Scientist: What is the starting design, and how does it sit?

Colleague: It is an 85-residue minibinder against an RNA pyrophosphohydrolase from Microbacteriaceae.

Scientist: The target sequence is: MTDEEVVRHVRDTARILLVDERDRLLLFLTNYSTDVDLPPRWLTPGGGIDPGESPAEAARRELFEETGLRVESVGDAVWEHDYERVRIDGGLDVGHSTFYLVRVDAFAPVSDNWMPDEFDDIHAHRWFALDELAATADPVEPAELVHVAREVLSRTA

The starting binder is: SREAFLKAGAVLLLLYLANPEFREVTPEVYELLGRGSEGEASEEEVQQKARELFQKANQATSNEAARVYSNLATTIQEYVAEARR

This is the structural model for those sequences.
């Protein structure tokens, strides 16, 4: 068996724990990719890192694109992890995700700067209290989000 | 075959679940995958079990437990959907 021929799709991402004055996180109810037959999940703002971008630059760009919020800096990364997902076609999604913390007063994100595919893929947004998020039966990405966010907020309080 | 591959993957996940930390959910996941492979699991059953596992993931107190519960939820969703094809 020569499963070295498994197609690997590398996608590194930068994402934001966007936290308001009440320690709530902004999440988007978002489709998985078209090669995944799963219901949407609550996803942090963020996305793929473009060629020539640093993770921090990608985080700033994605935050503006998805919410309209402009920040001067996202600071240092607060968490990183590797992920893998097997695609329906037998390929493998792999990547490294870098997370930043941005604190802001609560606001309603605007869609004025969404990429065209985001209009089809993003269904809703919501500011979650962490206890509220822990209680949901909805899928959340990253799976570790509640635990990580509690740790990050406790050490950066 | 593809179906056999998916069943093997599910069985390997259930063997991984022999870990005492996840013992509570192992019989339920195994039972659902078995019935799903025979076309005997409804969409509603699958989504209900997945919701229970996602809630466990969201309540988890370690990164590993969160990943395992979430992966079980998505695996049963994908496996049963694929088996119905």
């Amino acid at each position: 068996m020569t499963d070295e021929e498994v197609v690997r799709h590398v996608r590194d991402t930068a994402r934001i724990l966007l936290v308001d004055e009440r320690d709530r996180l902004l999440l988007f109810l978002t489709n998985y990719s078209t090669d995944v037959d799963l219901p949407p999940r609550w996803l942090t703002p963020g996305g793929g890192i473009d060629p020539g971008e640093s993770p921090a630059e990608a985080a700033r760009r994605e935050l503006f694109e998805e919410t309209g919020l402009r920040v001067e800096s996202v600071g240092d990364a607060v968490w990183e992890h590797d992920y893998e997902r097997v695609r329906i076609d037998g390929g493998l999604d792999v990547g490294h995700s870098t997370f930043y913390l941005v604190r802001v007063d609560a606001f309603a994100p605007v869609s004025d700067n969404w990429m065209p595919d985001e209009f089809d893929d993003i269904h809703a947004h919501r500011w979650f209290a962490l206890d509220e998020l822990a209680a949901t039966a909805d899928p959340v990405e990253p799976a570790e989000l509640v635990h990580v966010a509690r740790e990050v907020l406790s050490r950066t309080a | 075959s593809r179906e056999a591959f998916l069943k093997a993957g599910a069985v390997l996940l259930l063997l991984y679940l022999a870990n005492p930390e996840f013992r509570e959910v192992t019989p339920e996941v195994y039972e659902l995958l078995g019935r799903g492979s025979e076309g005997e699991a409804s969409e509603e059953e699958v989504q209900q079990k997945a919701r229970e596992l996602f809630q466990k993931a969201n309540q988890a107190t370690s990164n590993e437990a969160a990943r395992v519960y979430s992966n079980l939820a998505t695996t049963i969703q994908e496996y049963v959907a694929e088996a119905r094809r």

Colleague: The structures and binding effects here are all computed, not measured. The binder's third helix lies along target residues 134 to 140. Its fourth helix reaches the target's Glu144 at one end and the loop carrying Asp37 and Leu38 at the other.

Scientist: The first round mutates the binder with valine in place of Ala57 and glycine in place of Ser62. What happens?

Colleague: The predicted effect is strongly negative. Ala57, in helix three, grazes the target's Ala143, and Ser62, in the next loop, its His147. The variant has no reliable pose. Valine may crowd the interface, or glycine loosen the loop.

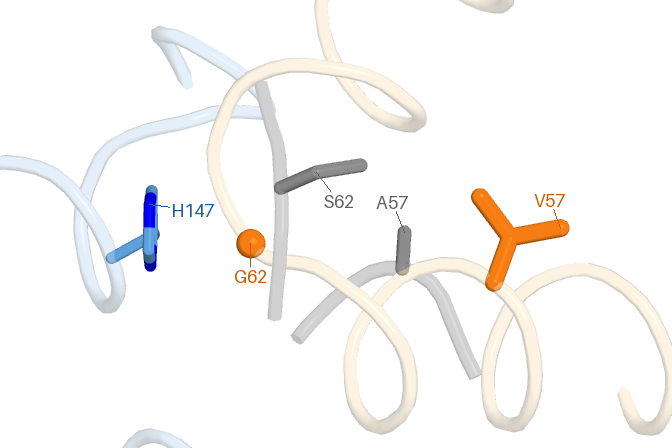
Valine in place of Ala57 and glycine in place of Ser62, overlaid on the earlier pose near target His147, with old side chains gray, new ones orange and target residues blue. The close-ups each come from a single predicted structure, whose polar contacts are dashed; the description keeps to bonds found in a majority of the models.

Scientist: What about methionine in place of Phe54, with aspartate in place of Glu78?

Colleague: That is predicted to bind much worse. Phe54, in helix three, rests on the target's Asp138 and Pro139, while methionine touches Ala137 and Pro139. In helix four, either acid at 78 meets the target's Leu38. Aromatic rings stack well against proline, so losing this one may matter.

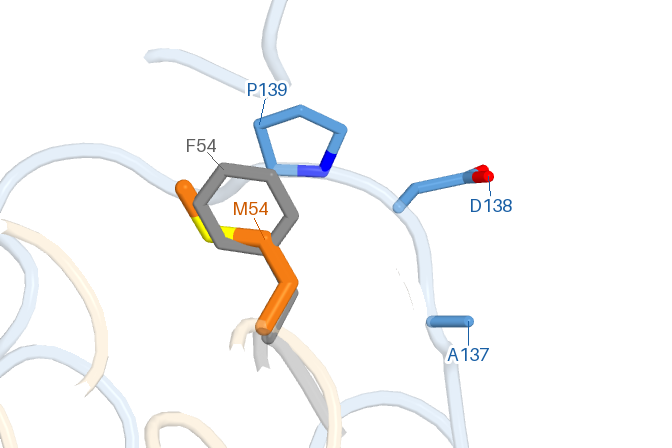
Methionine in place of Phe54, beside target Ala137, Asp138 and Pro139.

Scientist: And glutamine in place of Arg2, with glutamate in place of Phe54?

Colleague: These are predicted to diminish binding sharply. No dependable pose emerges. Arg2, in helix one, has no lasting target contact to lose. Glutamate removes the ring and could bring negative charge beside the target's Asp138.

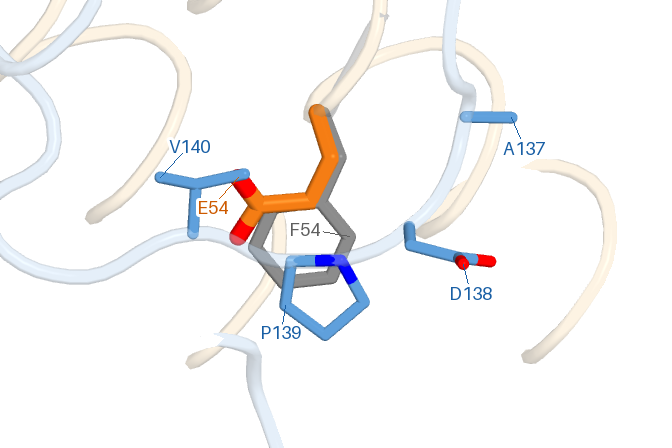
Glutamate in place of Phe54, overlaid on the earlier pose by target residues Ala137 to Val140.

Scientist: How does leucine do in place of both Ala66 and Glu78?

Colleague: Far worse, by prediction, with the pose left uncertain. Both sit in helix four, against the target's Glu144 and Leu38 respectively. Leucine may be too bulky where alanine fits, though the lost charge could also contribute.

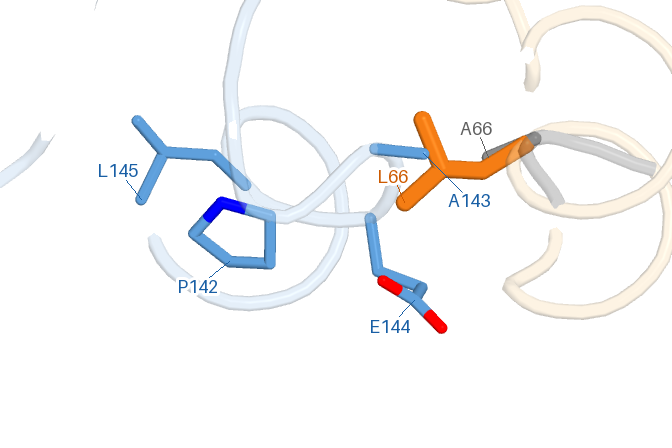
Leucine in place of Ala66, overlaid on the earlier pose near target Pro142, Ala143 and Glu144.

Scientist: Take leucine in place of Thr61 and histidine in place of Arg67.

Colleague: The predicted effect is heavily negative, and no convincing pose remains. Thr61, in the loop, only brushes the target's His147, but Arg67, in helix four, forms a salt bridge with its Glu144. Histidine, shorter and mostly neutral, is probably a poor substitute.

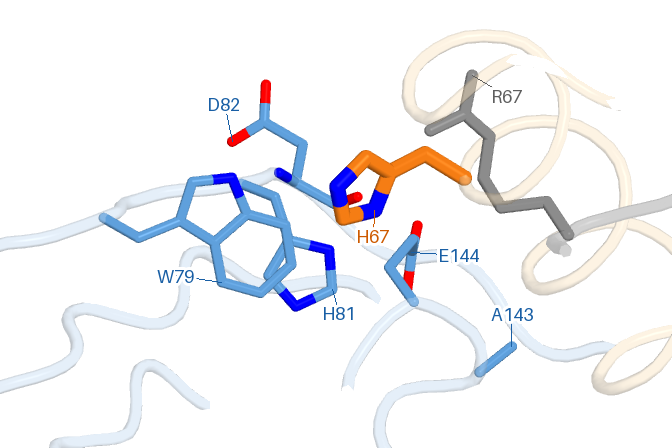
Histidine in place of Arg67, overlaid on the earlier pose near target Trp79, His81 and Glu144.

Scientist: What of methionine in place of Phe54, with leucine in place of Asn63?

Colleague: The pair is predicted to diminish binding greatly. Methionine keeps only the target's Pro139. Leucine, early in helix four, retains asparagine's contact with target Glu144 and adds His147. The binder's Ala81 gains target Asp37, but its Arg51 and Gln77 lose Ala137 and Leu38, suggesting a shifted fit.

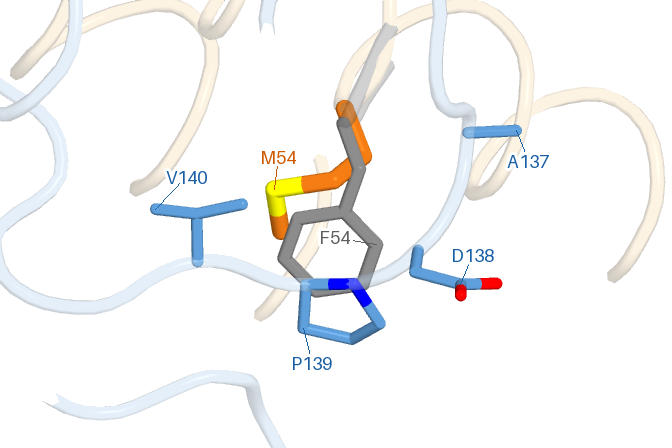
Methionine in place of Phe54, beside target residues Ala137 to Val140.

Scientist: Suppose we have histidine in place of Asn58 and leucine in place of Ser62.

Colleague: It is predicted to bind far worse, with no trustworthy pose. Asn58, in helix three, nestles against the target's Ala134 and Val140 and hydrogen-bonds to the backbone of Thr136 and Asp138. Histidine may not reproduce that geometry, and the bulkier loop residue could interfere too.

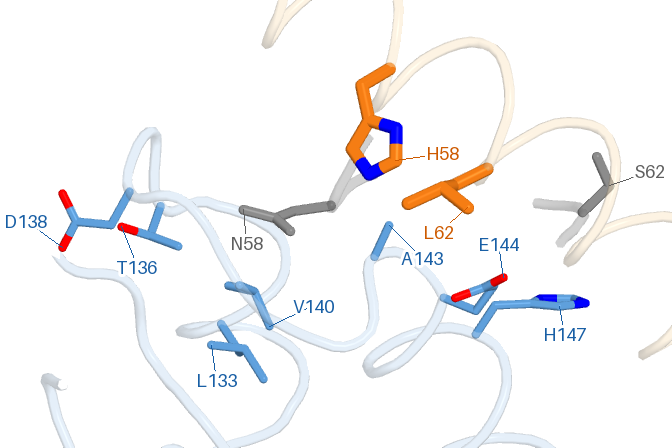
Histidine in place of Asn58 and leucine in place of Ser62, overlaid on the earlier pose near target Thr136, Asp138 and His147.

Scientist: And serine in place of Asn58, with aspartate in place of Ser70?

Colleague: The predicted effect is very negative, and the pose is unresolved. Serine is probably too short for asparagine's backbone bonds. Ser70, in helix four, skims the target's Ala143, where aspartate would bring charge near a nonpolar side chain.

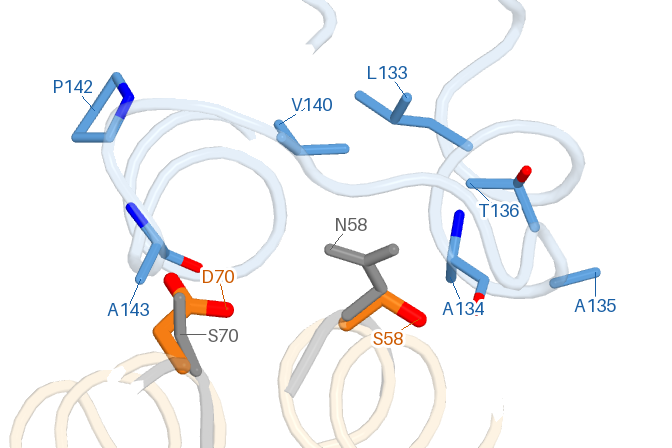
Serine in place of Asn58 and aspartate in place of Ser70, overlaid on the earlier pose near target Thr136, Val140 and Ala143.

Scientist: How about asparagine in place of Gln47, with methionine in place of Phe54?

Colleague: Those are predicted to diminish binding. Shortening residue 47, in helix three, removes a faint touch on the target's Pro39. Methionine holds Pro139 without Asp138, and the binder's Gln55 slips off target Thr136.

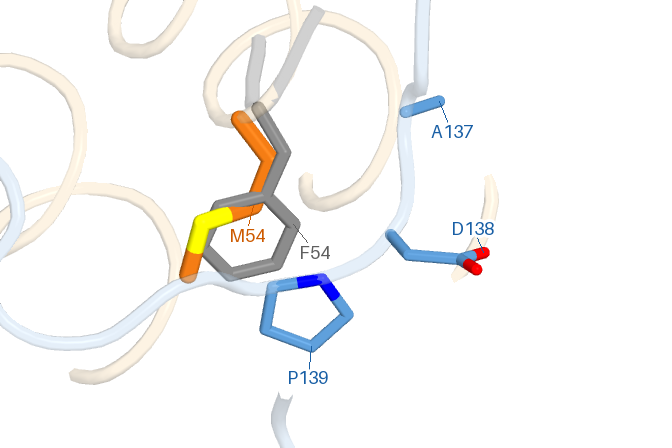
Methionine in place of Phe54, near target Ala137, Asp138 and Pro139.

Scientist: What follows from phenylalanine in place of Arg51 and serine in place of Asn58?

Colleague: A strongly negative predicted effect, with no settled pose. Arg51, in helix three, leans on the target's Ala137. Losing Asn58 is a recurring suspect, but it never changes alone.

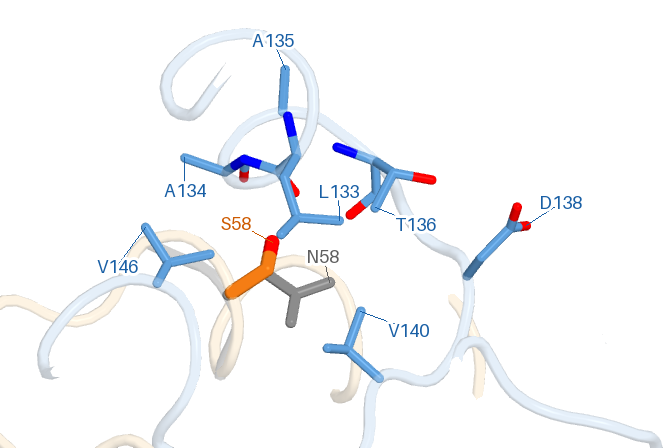
Serine in place of Asn58, overlaid on the earlier pose near target Thr136, Asp138 and Val140.

Scientist: And methionine in place of Phe54, with serine in place of Gln55?

Colleague: This variant is predicted to bind worse. Methionine trades the target's Asp138 for Ala137. Gln55 hydrogen-bonds to the target backbone at Ala135 and touches Thr136 and Ala137. Serine keeps only Ala137, presumably lacking the reach. The starting sequence is still the working design.

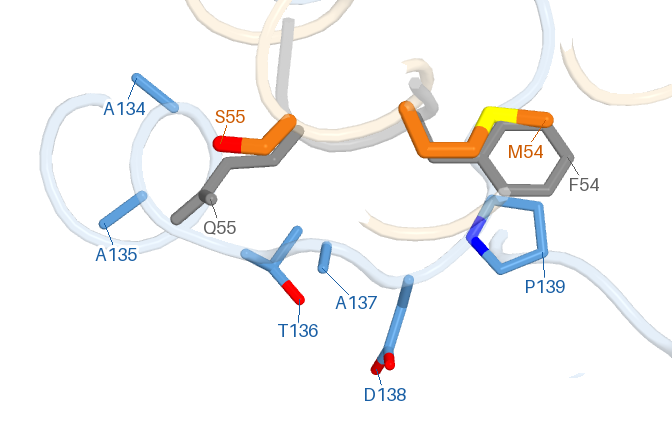
Methionine in place of Phe54 and serine in place of Gln55, along target residues Ala134 to Pro139.

Scientist: What about phenylalanine in place of Asn19 and aspartate in place of Glu21?

Colleague: They are predicted to boost binding, and both enter the working design. Neither loop position steadily contacts the target, before or after. Yet in helix one, Lys7 now meets the target's Ile88, and Val11 its Val86 and Ile88, while the binder's Thr74 and Gln77 leave target Leu38. The loop may reposition helix one, but that is inference.

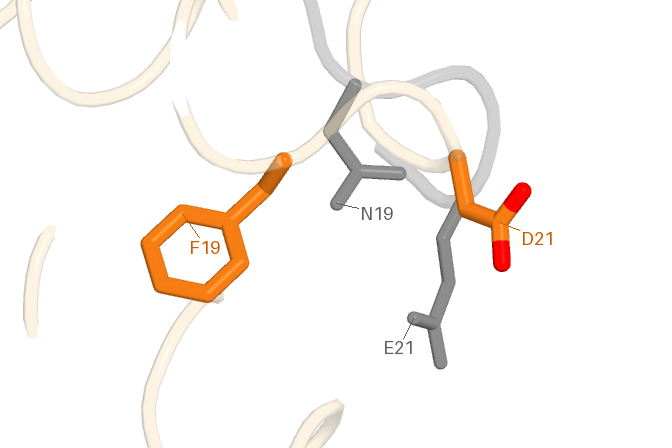
Phenylalanine in place of Asn19 and aspartate in place of Glu21, with the old binder overlaid on the new pose and no target residue close enough to draw.

Scientist: On that background, what do lysine in place of Ala18 and glycine in place of Pro27 do?

Colleague: The predicted effect is positive, so both are carried forward. These positions, in helices one and two, make no stable target contact in either form. Elsewhere, the binder's Leu14, Asn71 and Glu78 gain the target's Val86, Arg85 and Arg87 respectively. Its Arg67 loses packing against target Glu144 but keeps the salt bridge. The contacts don't reveal how these mutations act.

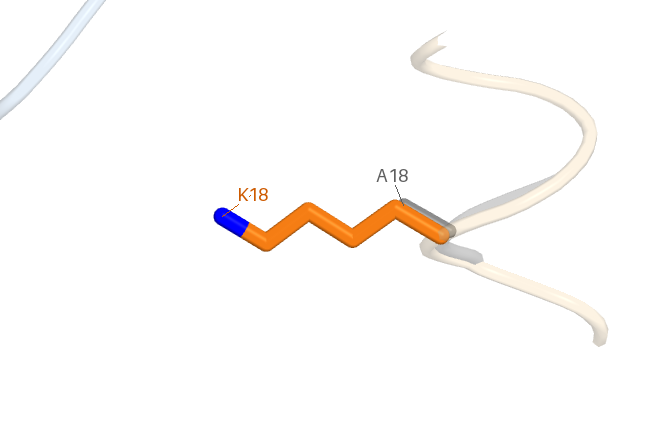
Lysine in place of Ala18, with no target residue close enough to draw.

Scientist: And isoleucine in place of Ser70, with aspartate in place of Thr75?

Colleague: That is predicted to bind much worse than the working design. Isoleucine presses on the target's Ala143. Aspartate, also in helix four, forms a salt bridge with target Arg85, where threonine only grazes Arg85 and Ile88. However, the binder's Leu14 and Glu82 lose the target's Val86 and Ile88. The new contacts may come at the expense of the wider fit.

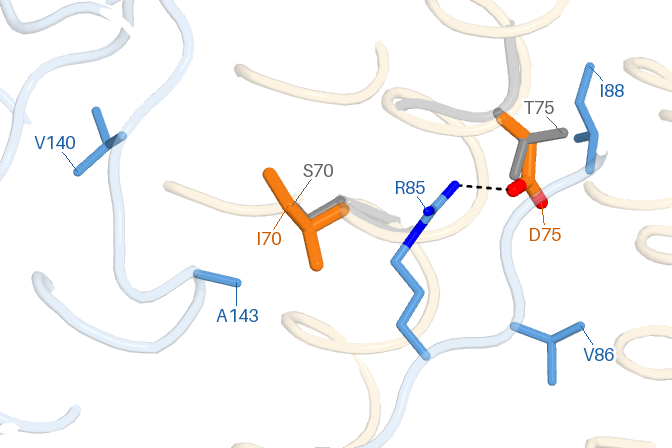
Isoleucine in place of Ser70 and aspartate in place of Thr75, near target Arg85, Ile88 and Ala143.

Scientist: What about tryptophan in place of Lys7 and tyrosine in place of Phe54?

Colleague: The predicted effect is about neutral, and the working design stands. Tryptophan keeps the target's Ile88, and tyrosine its Asp138 and Pro139, consistent with an aromatic ring suiting that spot. The binder's Thr74 regains target Leu38, while its Val11 loses Val86.

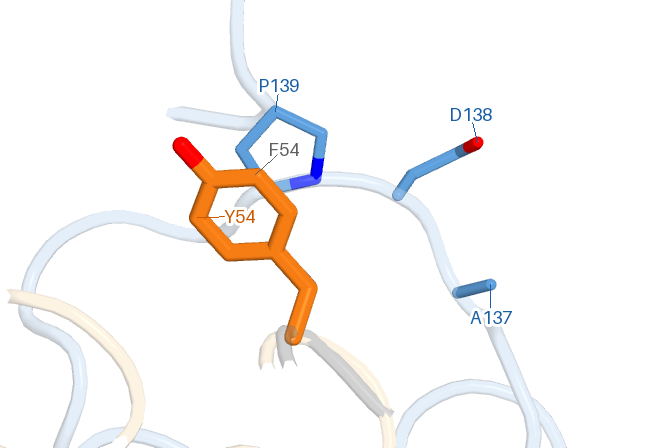
Tyrosine in place of Phe54, beside target Ala137, Asp138 and Pro139.

Scientist: Which design is best overall?

Colleague: The one carrying Lys18, Phe19, Asp21 and Gly27. It has a confident modelled interface and is predicted to bind far better than the start. Its sequence is: SREAFLKAGAVLLLLYLKFPDFREVTGEVYELLGRGSEGEASEEEVQQKARELFQKANQATSNEAARVYSNLATTIQEYVAEARR

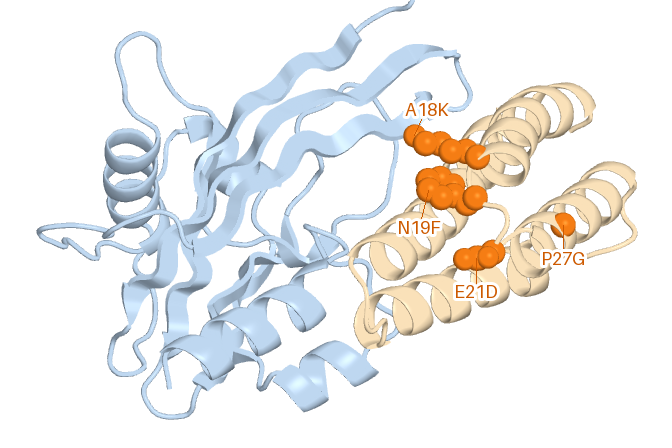
The final complex, with the target pale blue, the binder pale orange and side chains that differ from the start as orange spheres.

Scientist: So what does this target want from a binder?

Colleague: Along target residues 134 to 140, the predictions favor an aromatic ring at binder position 54, with Asn58 and Gln55 hydrogen-bonding to the backbone. Beside target Glu144, they favor a small Ala66 and a positive Arg67. On the target's Arg85 to Ile88 strand and turn, they favor nonpolar packing from the binder's Val11 and Leu14, plus Glu78, which forms a salt bridge with Arg85 and a hydrogen bond to the Ile88 backbone.

They disfavor methionine or glutamate at 54, shorter side chains at 55, 58 or 78, and larger ones at 57, 66 or 70. Mutations come in pairs throughout, so these individual preferences are inferred. The predicted gains come from positions away from the target, which leave the core contacts intact and accompany a wider interface.